The starting design is a 66-residue minibinder with two helices and two strands, modelled against the morphology and auto-aggregation control protein from Pseudomonadota, possibly a single domain of it.

Target: MESFIEVPLFDEPMMLAIYEDHPWANRDRVPMADLAGEKLLMLEDGHCLRDQAMGFCFEAGADEDTHFRATSLETLRNMVAAGSGITLLPALSVPPERRRDGVVYLPCIKPEPRRTIGLVYRPGSPLRSRYEQLAEAIRSSMDGRFDSALKQAV

Starting design: GRKRYVISSAEQFVEFLESLLEFFERYLKKKDDEEDEEVKKVMKLIKKVLKEIKKFNDPLLFIIYS

Co-folded model of the target and the binder:
Amino acid sequence: MESFIEVPLFDEPMMLAIYEDHPWANRDRVPMADLAGEKLLMLEDGHCLRDQAMGFCFEAGADEDTHFRATSLETLRNMVAAGSGITLLPALSVPPERRRDGVVYLPCIKPEPRRTIGLVYRPGSPLRSRYEQLAEAIRSSMDGRFDSALKQAV
Amino acid sequence: GRKRYVISSAEQFVEFLESLLEFFERYLKKKDDEEDEEVKKVMKLIKKVLKEIKKFNDPLLFIIYS
Repeated sequence: MESFIEVPLFDEPMMLAIYEDHPWANRDRVPMADLAGEKLLMLEDGHCLRDQAMGFCFEAGADEDTHFRATSLETLRNMVAAGSGITLLPALSVPPERRRDGVVYLPCIKPEPRRTIGLVYRPGSPLRSRYEQLAEAIRSSMDGRFDSALKQAV
Repeated sequence: GRKRYVISSAEQFVEFLESLLEFFERYLKKKDDEEDEEVKKVMKLIKKVLKEIKKFNDPLLFIIYS
């Protein structure tokens, strides 16, 4: 059986995306417990981000908003901007100012929801040595840097 | 929690690398650590991989969570 090489790189925080008039819009952060009883917008089945977001949603005591499921991240952002709901998005997808086009993005805490990003490649890849170098460099360089970058939202 | 894997196309991997590069650029600009040599080294390597990846069209990216 052919196998892949799997190298964990870093843990990426998930951020809460809310409309700009939401009661929480001026908070610095949101405890996950505050999501209890809330309904979150989700992507359609088959998106890995849906399953990740559902996991955090469930653990916090929240539920999926089943009225609509978005087919893309951009549709999901547009629904949030229109006031249709709130959602969880990965930090790499969040604009640096944490406020854009009617959406506000907030860190979550207690616990901070995070997903693990990994690099997976075939042992016979022509770029194998590059991937090994890249994985090591990313692993060492990401430690703590999401926290630093996210604390300085404008 | 569930483990999920995303098998990425070369295009999706390029998009991920570009997003990571943009994140590092923002990080360096915030003056917290403009002389972070570790970040500068990984950014150079990302740029090198982006140039090389077209030749091989082979990378896969998995997102692993639990």

The binder's second strand pairs with the target's backbone at T116, G118 and V120. Its first helix lays F13, F16, L20, F23 and F24 on a hydrophobic target surface that includes F10, L92, L119, I138 and M142. Its second helix follows the target from R130 to R145, with a salt bridge at each end. Every structure here is computed, and every effect comes from comparing predictions, with nothing measured. Each variant mutates the incumbent, the best binder so far.

The first variant is L17->R + D32->N + L61->G. Helix residue L17 grazes target L134, loop residue D32 has no lasting contact, and strand residue L61 rests on target L119. The predicted interaction is greatly weakened, and the starting design stays. No reliable pose emerges. A charge among hydrophobic residues or a flexible glycine in the pairing strand could each be responsible.

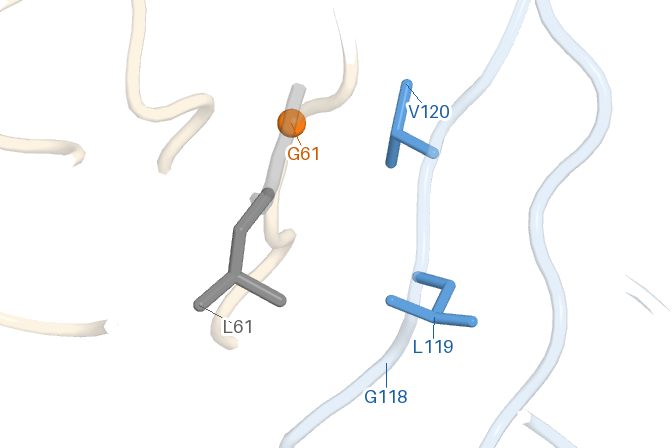
L61->G beside target G118, L119 and V120, with the old side chain gray, the new one orange and the target blue. Only one of the repeated predictions is pictured each time, with dashes for its possible hydrogen bonds; the description keeps to bonds found in a majority of the models.

L20->F + I46->A + K48->R changes the helices, where L20 meets target I138 and M142, I46 brushes target L134, and K48 lies against the like-charged target R130. The predicted effect is that binding gets neither stronger nor weaker. All three keep their partners, which suggests some latitude in size when chemical character is retained.

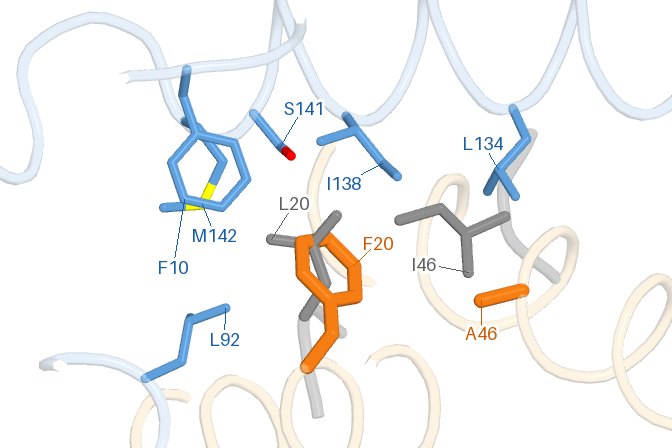
L20->F and I46->A near target L134, I138 and M142.

F24->W + R26->S + D36->F alters first-helix contacts with target M142 (F24) and P96 (R26), and D36's loop salt bridge to target R145. The binder's modelled hold is essentially unchanged, but the pose differs. W24 hydrogen-bonds to the backbone of target L92 and lies along S93 to P96, while S26 and F36 find no partner. The new contacts may offset the lost ones.

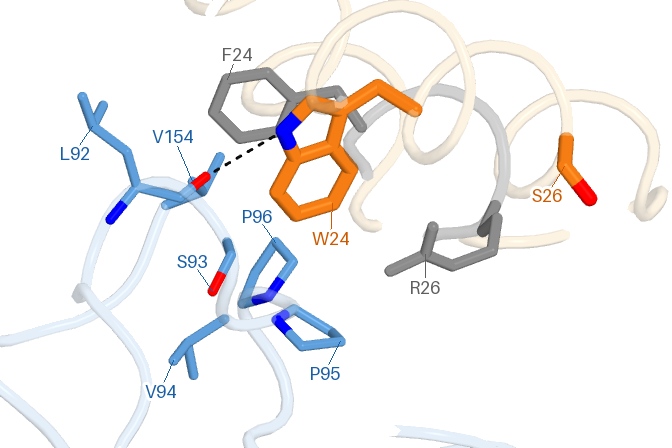
F24->W and R26->S near target L92 to P96, with the old binder overlaid on the new pose.

In F23->K + I63->D + Y65->L, helix residue F23 starts among target L92, M142, F146 and A149. On the second strand, I63 touches target R115 and I117, and Y65 touches target Q52 and R115. The predicted interaction is much weaker, with no dependable pose. Burying charge at two hydrophobic contacts is a plausible cause, though the mutations cannot be separated.

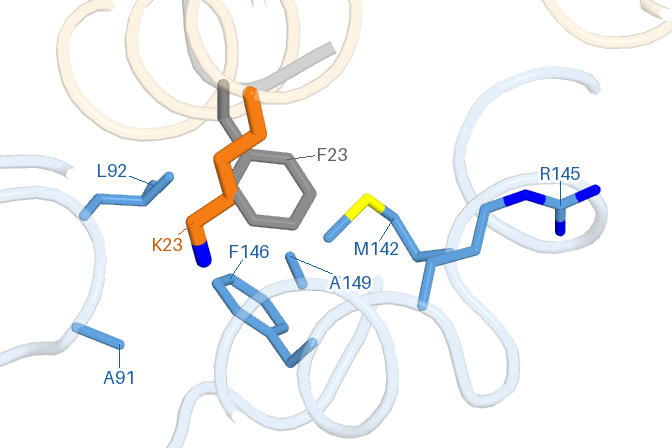
F23->K near target L92, M142 and F146, with the variant overlaid on the earlier pose.

E52->D + F56->L shortens two neighbors of target L127. Helix residue E52 also forms a salt bridge with target R130, and loop residue F56 also touches target P126. Binding is expected to stay about level. D52 retains the bridge and both still reach L127, so the charge may matter more than the length.

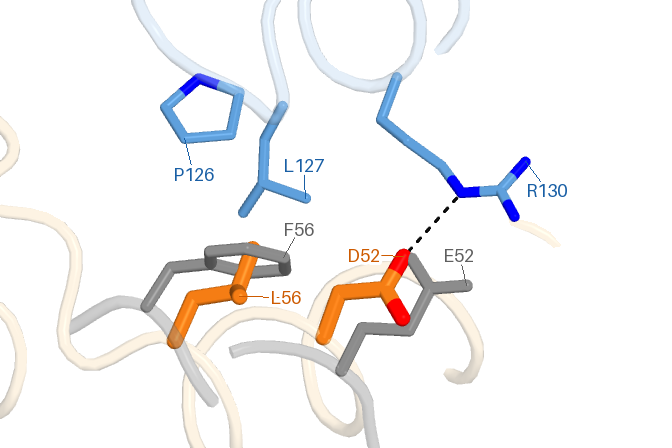
E52->D and F56->L near target P126, L127 and R130, with the old binder overlaid on the new pose.

R4->E + F56->Q reverses a first-strand charge that has no regular partner and replaces the ring on target P126 and L127. The computed hold is about the same. E4 stays free and Q56 still touches target L127, so an aromatic ring seems dispensable here.

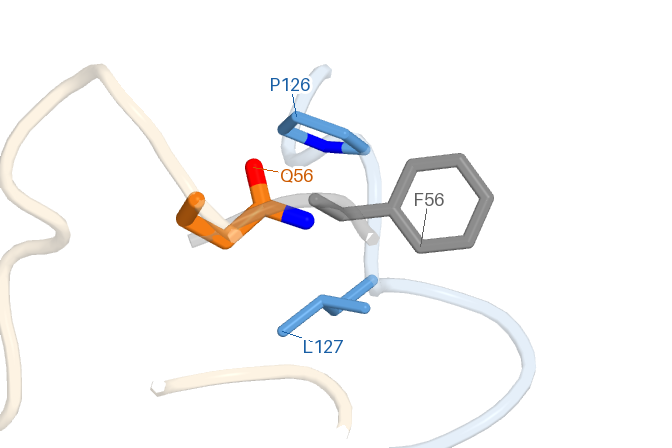
F56->Q beside target P126 and L127.

L45->K + E52->M + L60->Y changes L45, on target Q133 and L134, the E52 bridge to target R130, and strand residue L60, which touches target F4 and pairs with V120. The modelled interaction is weakened. K45 lies on target L134 and A137, M52 keeps only target L127, and Y60 loses steady contact. Losing both the salt bridge and a backbone hydrogen bond probably contributes.

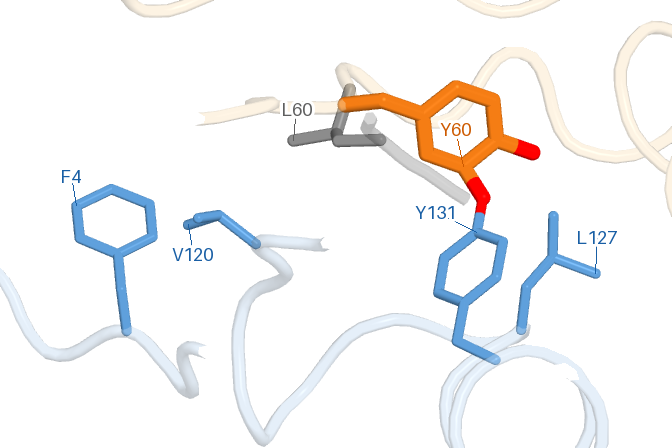
L60->Y near target F4, V120, L127 and Y131.

R4->N + V6->I + Y65->R alters two first-strand residues without steady contacts, and the tyrosine on target Q52 and R115. The expected effect on binding is neutral. N4 and R65 have no lasting partner, while I6 reaches target Q52, perhaps standing in for the tyrosine.

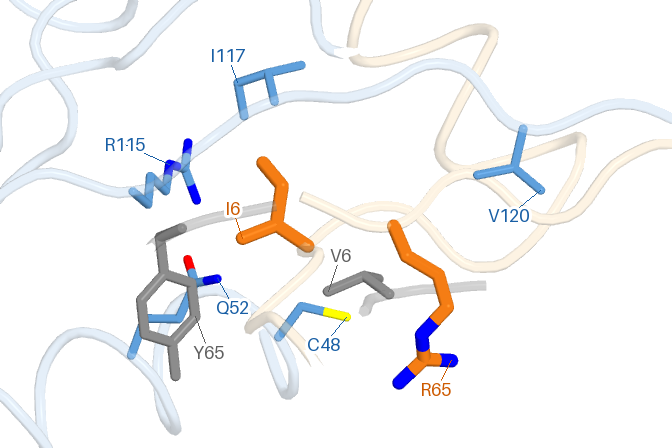
Y65->R and V6->I near target Q52 and R115, with the old binder overlaid on the new pose.

R2->N + Y5->K changes the opening loop and first strand, where neither residue engages the target consistently. The predicted hold is unchanged. N2 skims target E59 and K5 forms a salt bridge with target E6. Such a bridge may earn little if water competes for both charges.

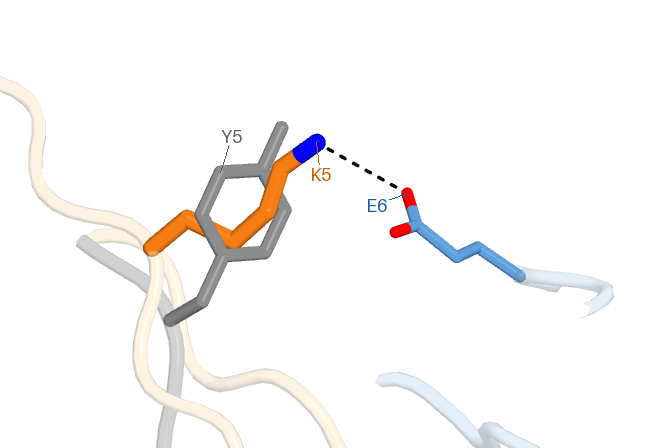
Y5->K beside target E6, with the old binder overlaid on the new pose.

F23->Y + Y65->E adds a hydroxyl to the ring among target L92, M142, F146 and A149, and puts an acid at the contact with target Q52 and R115. The predicted interaction is strengthened, and this variant becomes the incumbent. Y23 keeps the first three partners and trades target A149 for R145, while E65 only grazes target R114 to T116. Binder K30 gains target P96, and D36 loses its bridge. Tyrosine may suit a hydrophobic patch with a polar rim, and the acid may suit the nearby arginines, but neither is tested alone.

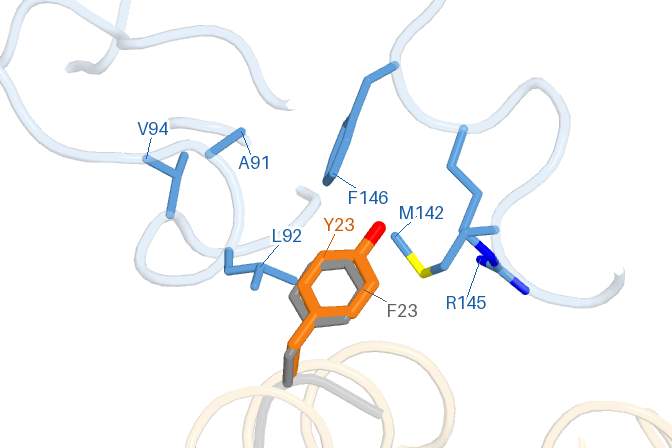
F23->Y among target L92, M142, R145 and F146, with the old binder overlaid on the new pose.

On this incumbent, F24->Y + L45->F + L61->I changes F24, on target M142, L45, on target Q133 and L134, and L61, now barely reaching target L119 and V120. Binding is expected to be neither stronger nor weaker. The pose differs: F45 occupies the target patch around F10, L92 and M142, Y24 hydrogen-bonds to the backbone of target L92 and V94, and I61 pairs with target V120. That patch apparently accepts a ring from either helix.

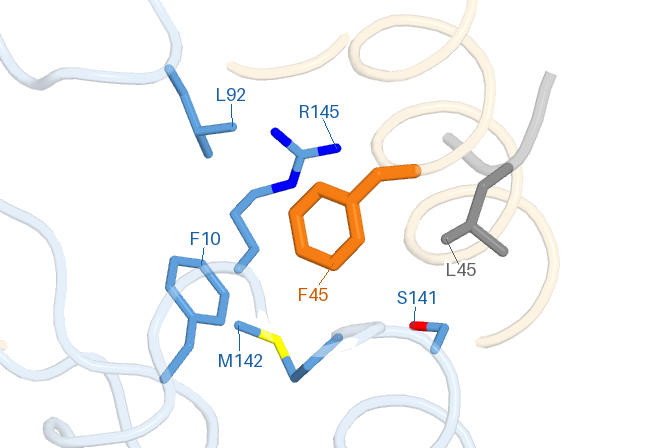
L45->F among target F10, L92 and M142, with the old binder overlaid on the new pose.

Y5->F + F13->Y + R26->Y follows. In the incumbent, Y5 touches target D51 and Q52, F13 rests on target L119, and R26 hydrogen-bonds to the backbone of target L92. The modelled hold is weaker. F5 keeps Q52 and Y13 keeps L119, but Y26 gives up the hydrogen bond and takes over target P96 from binder K30. That exchange may be the cost, although S26 was tolerated in another pose.

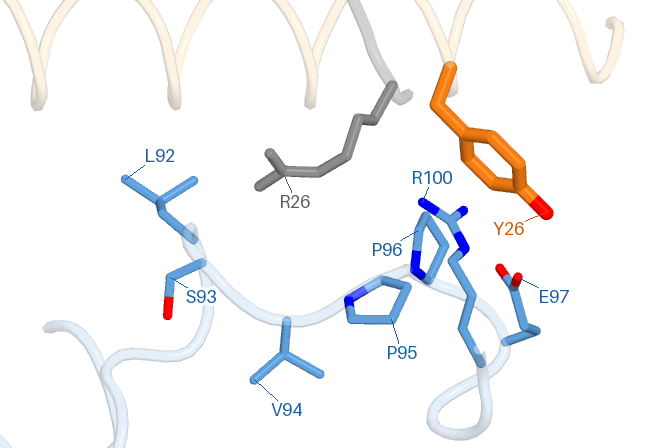
R26->Y near target L92 and P96.

In L20->F + D58->F + E65->R, L20 starts on target L92 and I138, loop residue D58 hydrogen-bonds to target S125 and Y131, and E65 brushes target R114 to T116. The predicted interaction is weakened. F20 adds target F10 and M142, and R65 pairs with target T116, but F58 merely leans on target P126. Since F20 and R65 each appeared in neutral variants, suspicion falls on D58's lost hydrogen bonds.

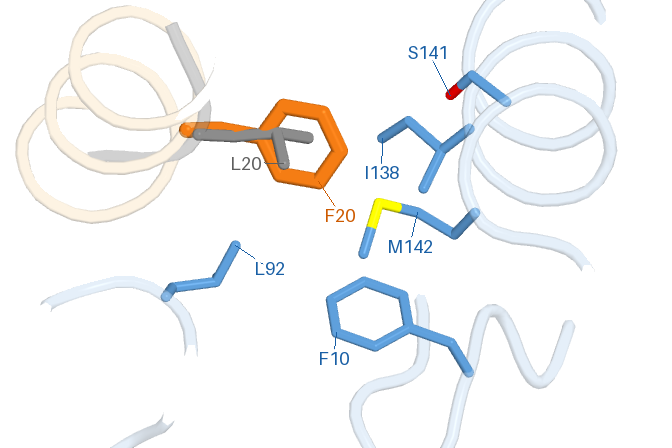
L20->F among target F10, L92, I138 and M142.

F16->L + D36->L + E52->Y alters the first-helix ring nestled among target L9, F10, L92 and I117, a faint loop contact with target R145, and the bridge to target R130. Binding is predicted to get much weaker. L16 reaches only target I117, L36 has no partner, and Y52 keeps only target L127. An underfilled hydrophobic site and the missing bridge probably both count.

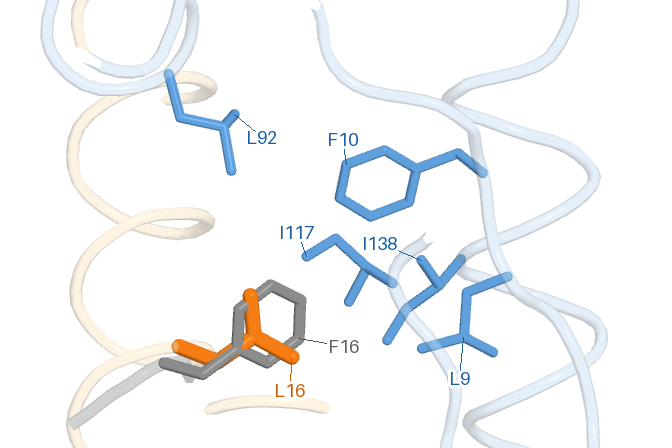
F16->L among target L9, F10, L92 and I117.

I7->M + F13->Y + F62->E changes first-strand I7, on target C48, helix residue F13, on target L119, and second-strand F62, on target G118. The computed hold is about unchanged, though the pose shifts. E62 disengages, M7 pairs with target G118 and V120, and Y13 adds target Y131 and a hydrogen bond to the V120 backbone. The first strand appears to compensate by taking over the pairing.

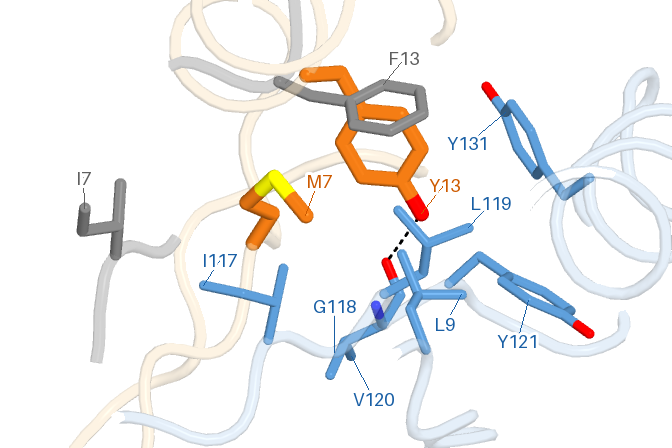
F13->Y and I7->M near target G118, L119, V120 and Y131.

D58->G + F62->I + E65->D replaces the hydrogen-bond partner of target S125 and Y131, the ring on target G118, and the acid near target R115. The modelled interaction is weakened. I62 touches target E6 and V120 and pairs with G118, D65 grazes target R115, and G58 scarcely meets target Y131. Losing D58 is again a plausible cause, although both such variants also change E65.

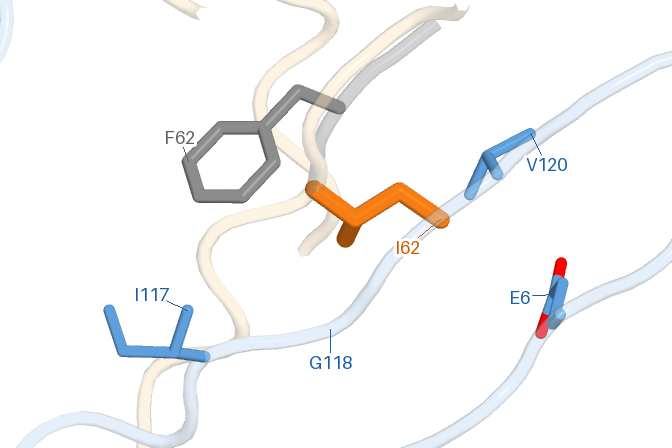
F62->I near target E6, G118 and V120.

Y5->K + P59->I + S66->N changes Y5, on target D51 and Q52, loop residue P59, now without steady contact, and terminal S66, which skims target R114 and T116. Binding is expected to get stronger, and this variant becomes the incumbent. K5 bridges to target E6, I59 settles on target L119, Y121 and Y131, and N66 forms a backbone hydrogen bond with target R114. K5 appeared earlier without benefit, so the added hydrophobic contact and longer strand pairing are likelier explanations.

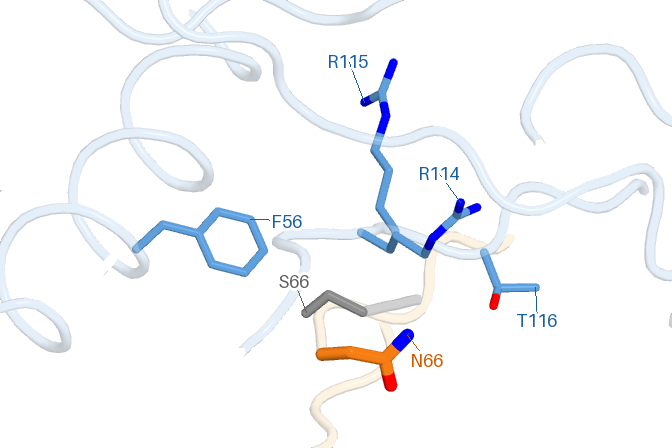
S66->N near target R114, R115 and T116.

G1->S + S19->K + E34->K changes two loop residues and one in the first helix, none in steady contact with the target. The predicted hold is unchanged, and the incumbent stays. S1 brushes target E59, K34 remains free, and K19 approaches the like-charged target R115 at no evident cost, perhaps because it can move aside.

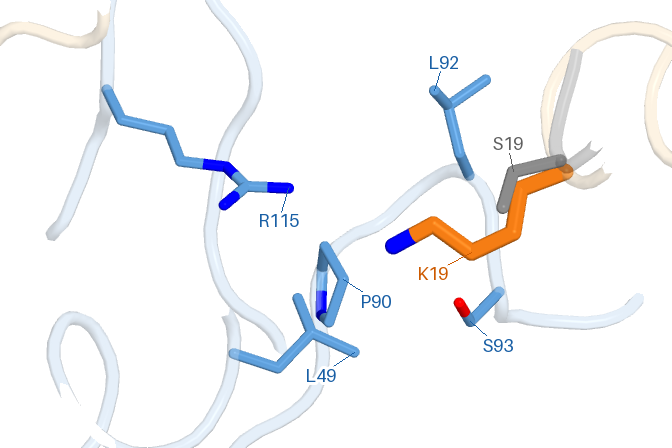
S19->K near target L92, S93 and R115.

The best design overall carries Y5->K + F23->Y + P59->I + Y65->E + S66->N. It is predicted to bind far better than the start, with a confidently modelled interface.

Final design: GRKRKVISSAEQFVEFLESLLEYFERYLKKKDDEEDEEVKKVMKLIKKVLKEIKKFNDILLFIIEN

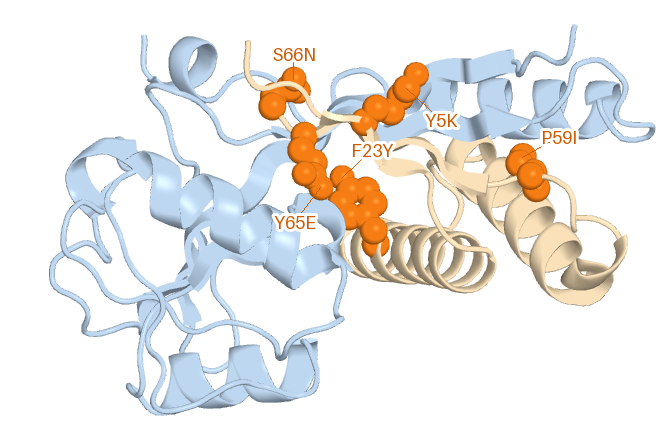
The whole final complex, with the target pale blue, the binder pale orange and side chains that differ from the start as orange spheres.

The predictions favor a hydrophobic first-helix face over target F10, L92, I138 and M142, with a large ring at binder position 16, leucine or phenylalanine at 20, and an aromatic at 23, tyrosine in the best design. They also favor backbone pairing from binder 60 to 66 along target V120 to R114, with nonpolar side chains at 61 and 63 and an isoleucine at 59 reaching target L119, Y121 and Y131. The polar contacts worth keeping appear to be an acid at binder 52 facing target R130, D58 beside target S125 and Y131, and possibly R26 at the target L92 backbone. Binder positions 4 and 56 look permissive.

The predictions disfavor variants that put charge at binder 17, 23 or 63, place glycine in the pairing strand, shrink F16, or remove the acid at 52 or 58. Each of these preferences is inferred from mutations made in combination.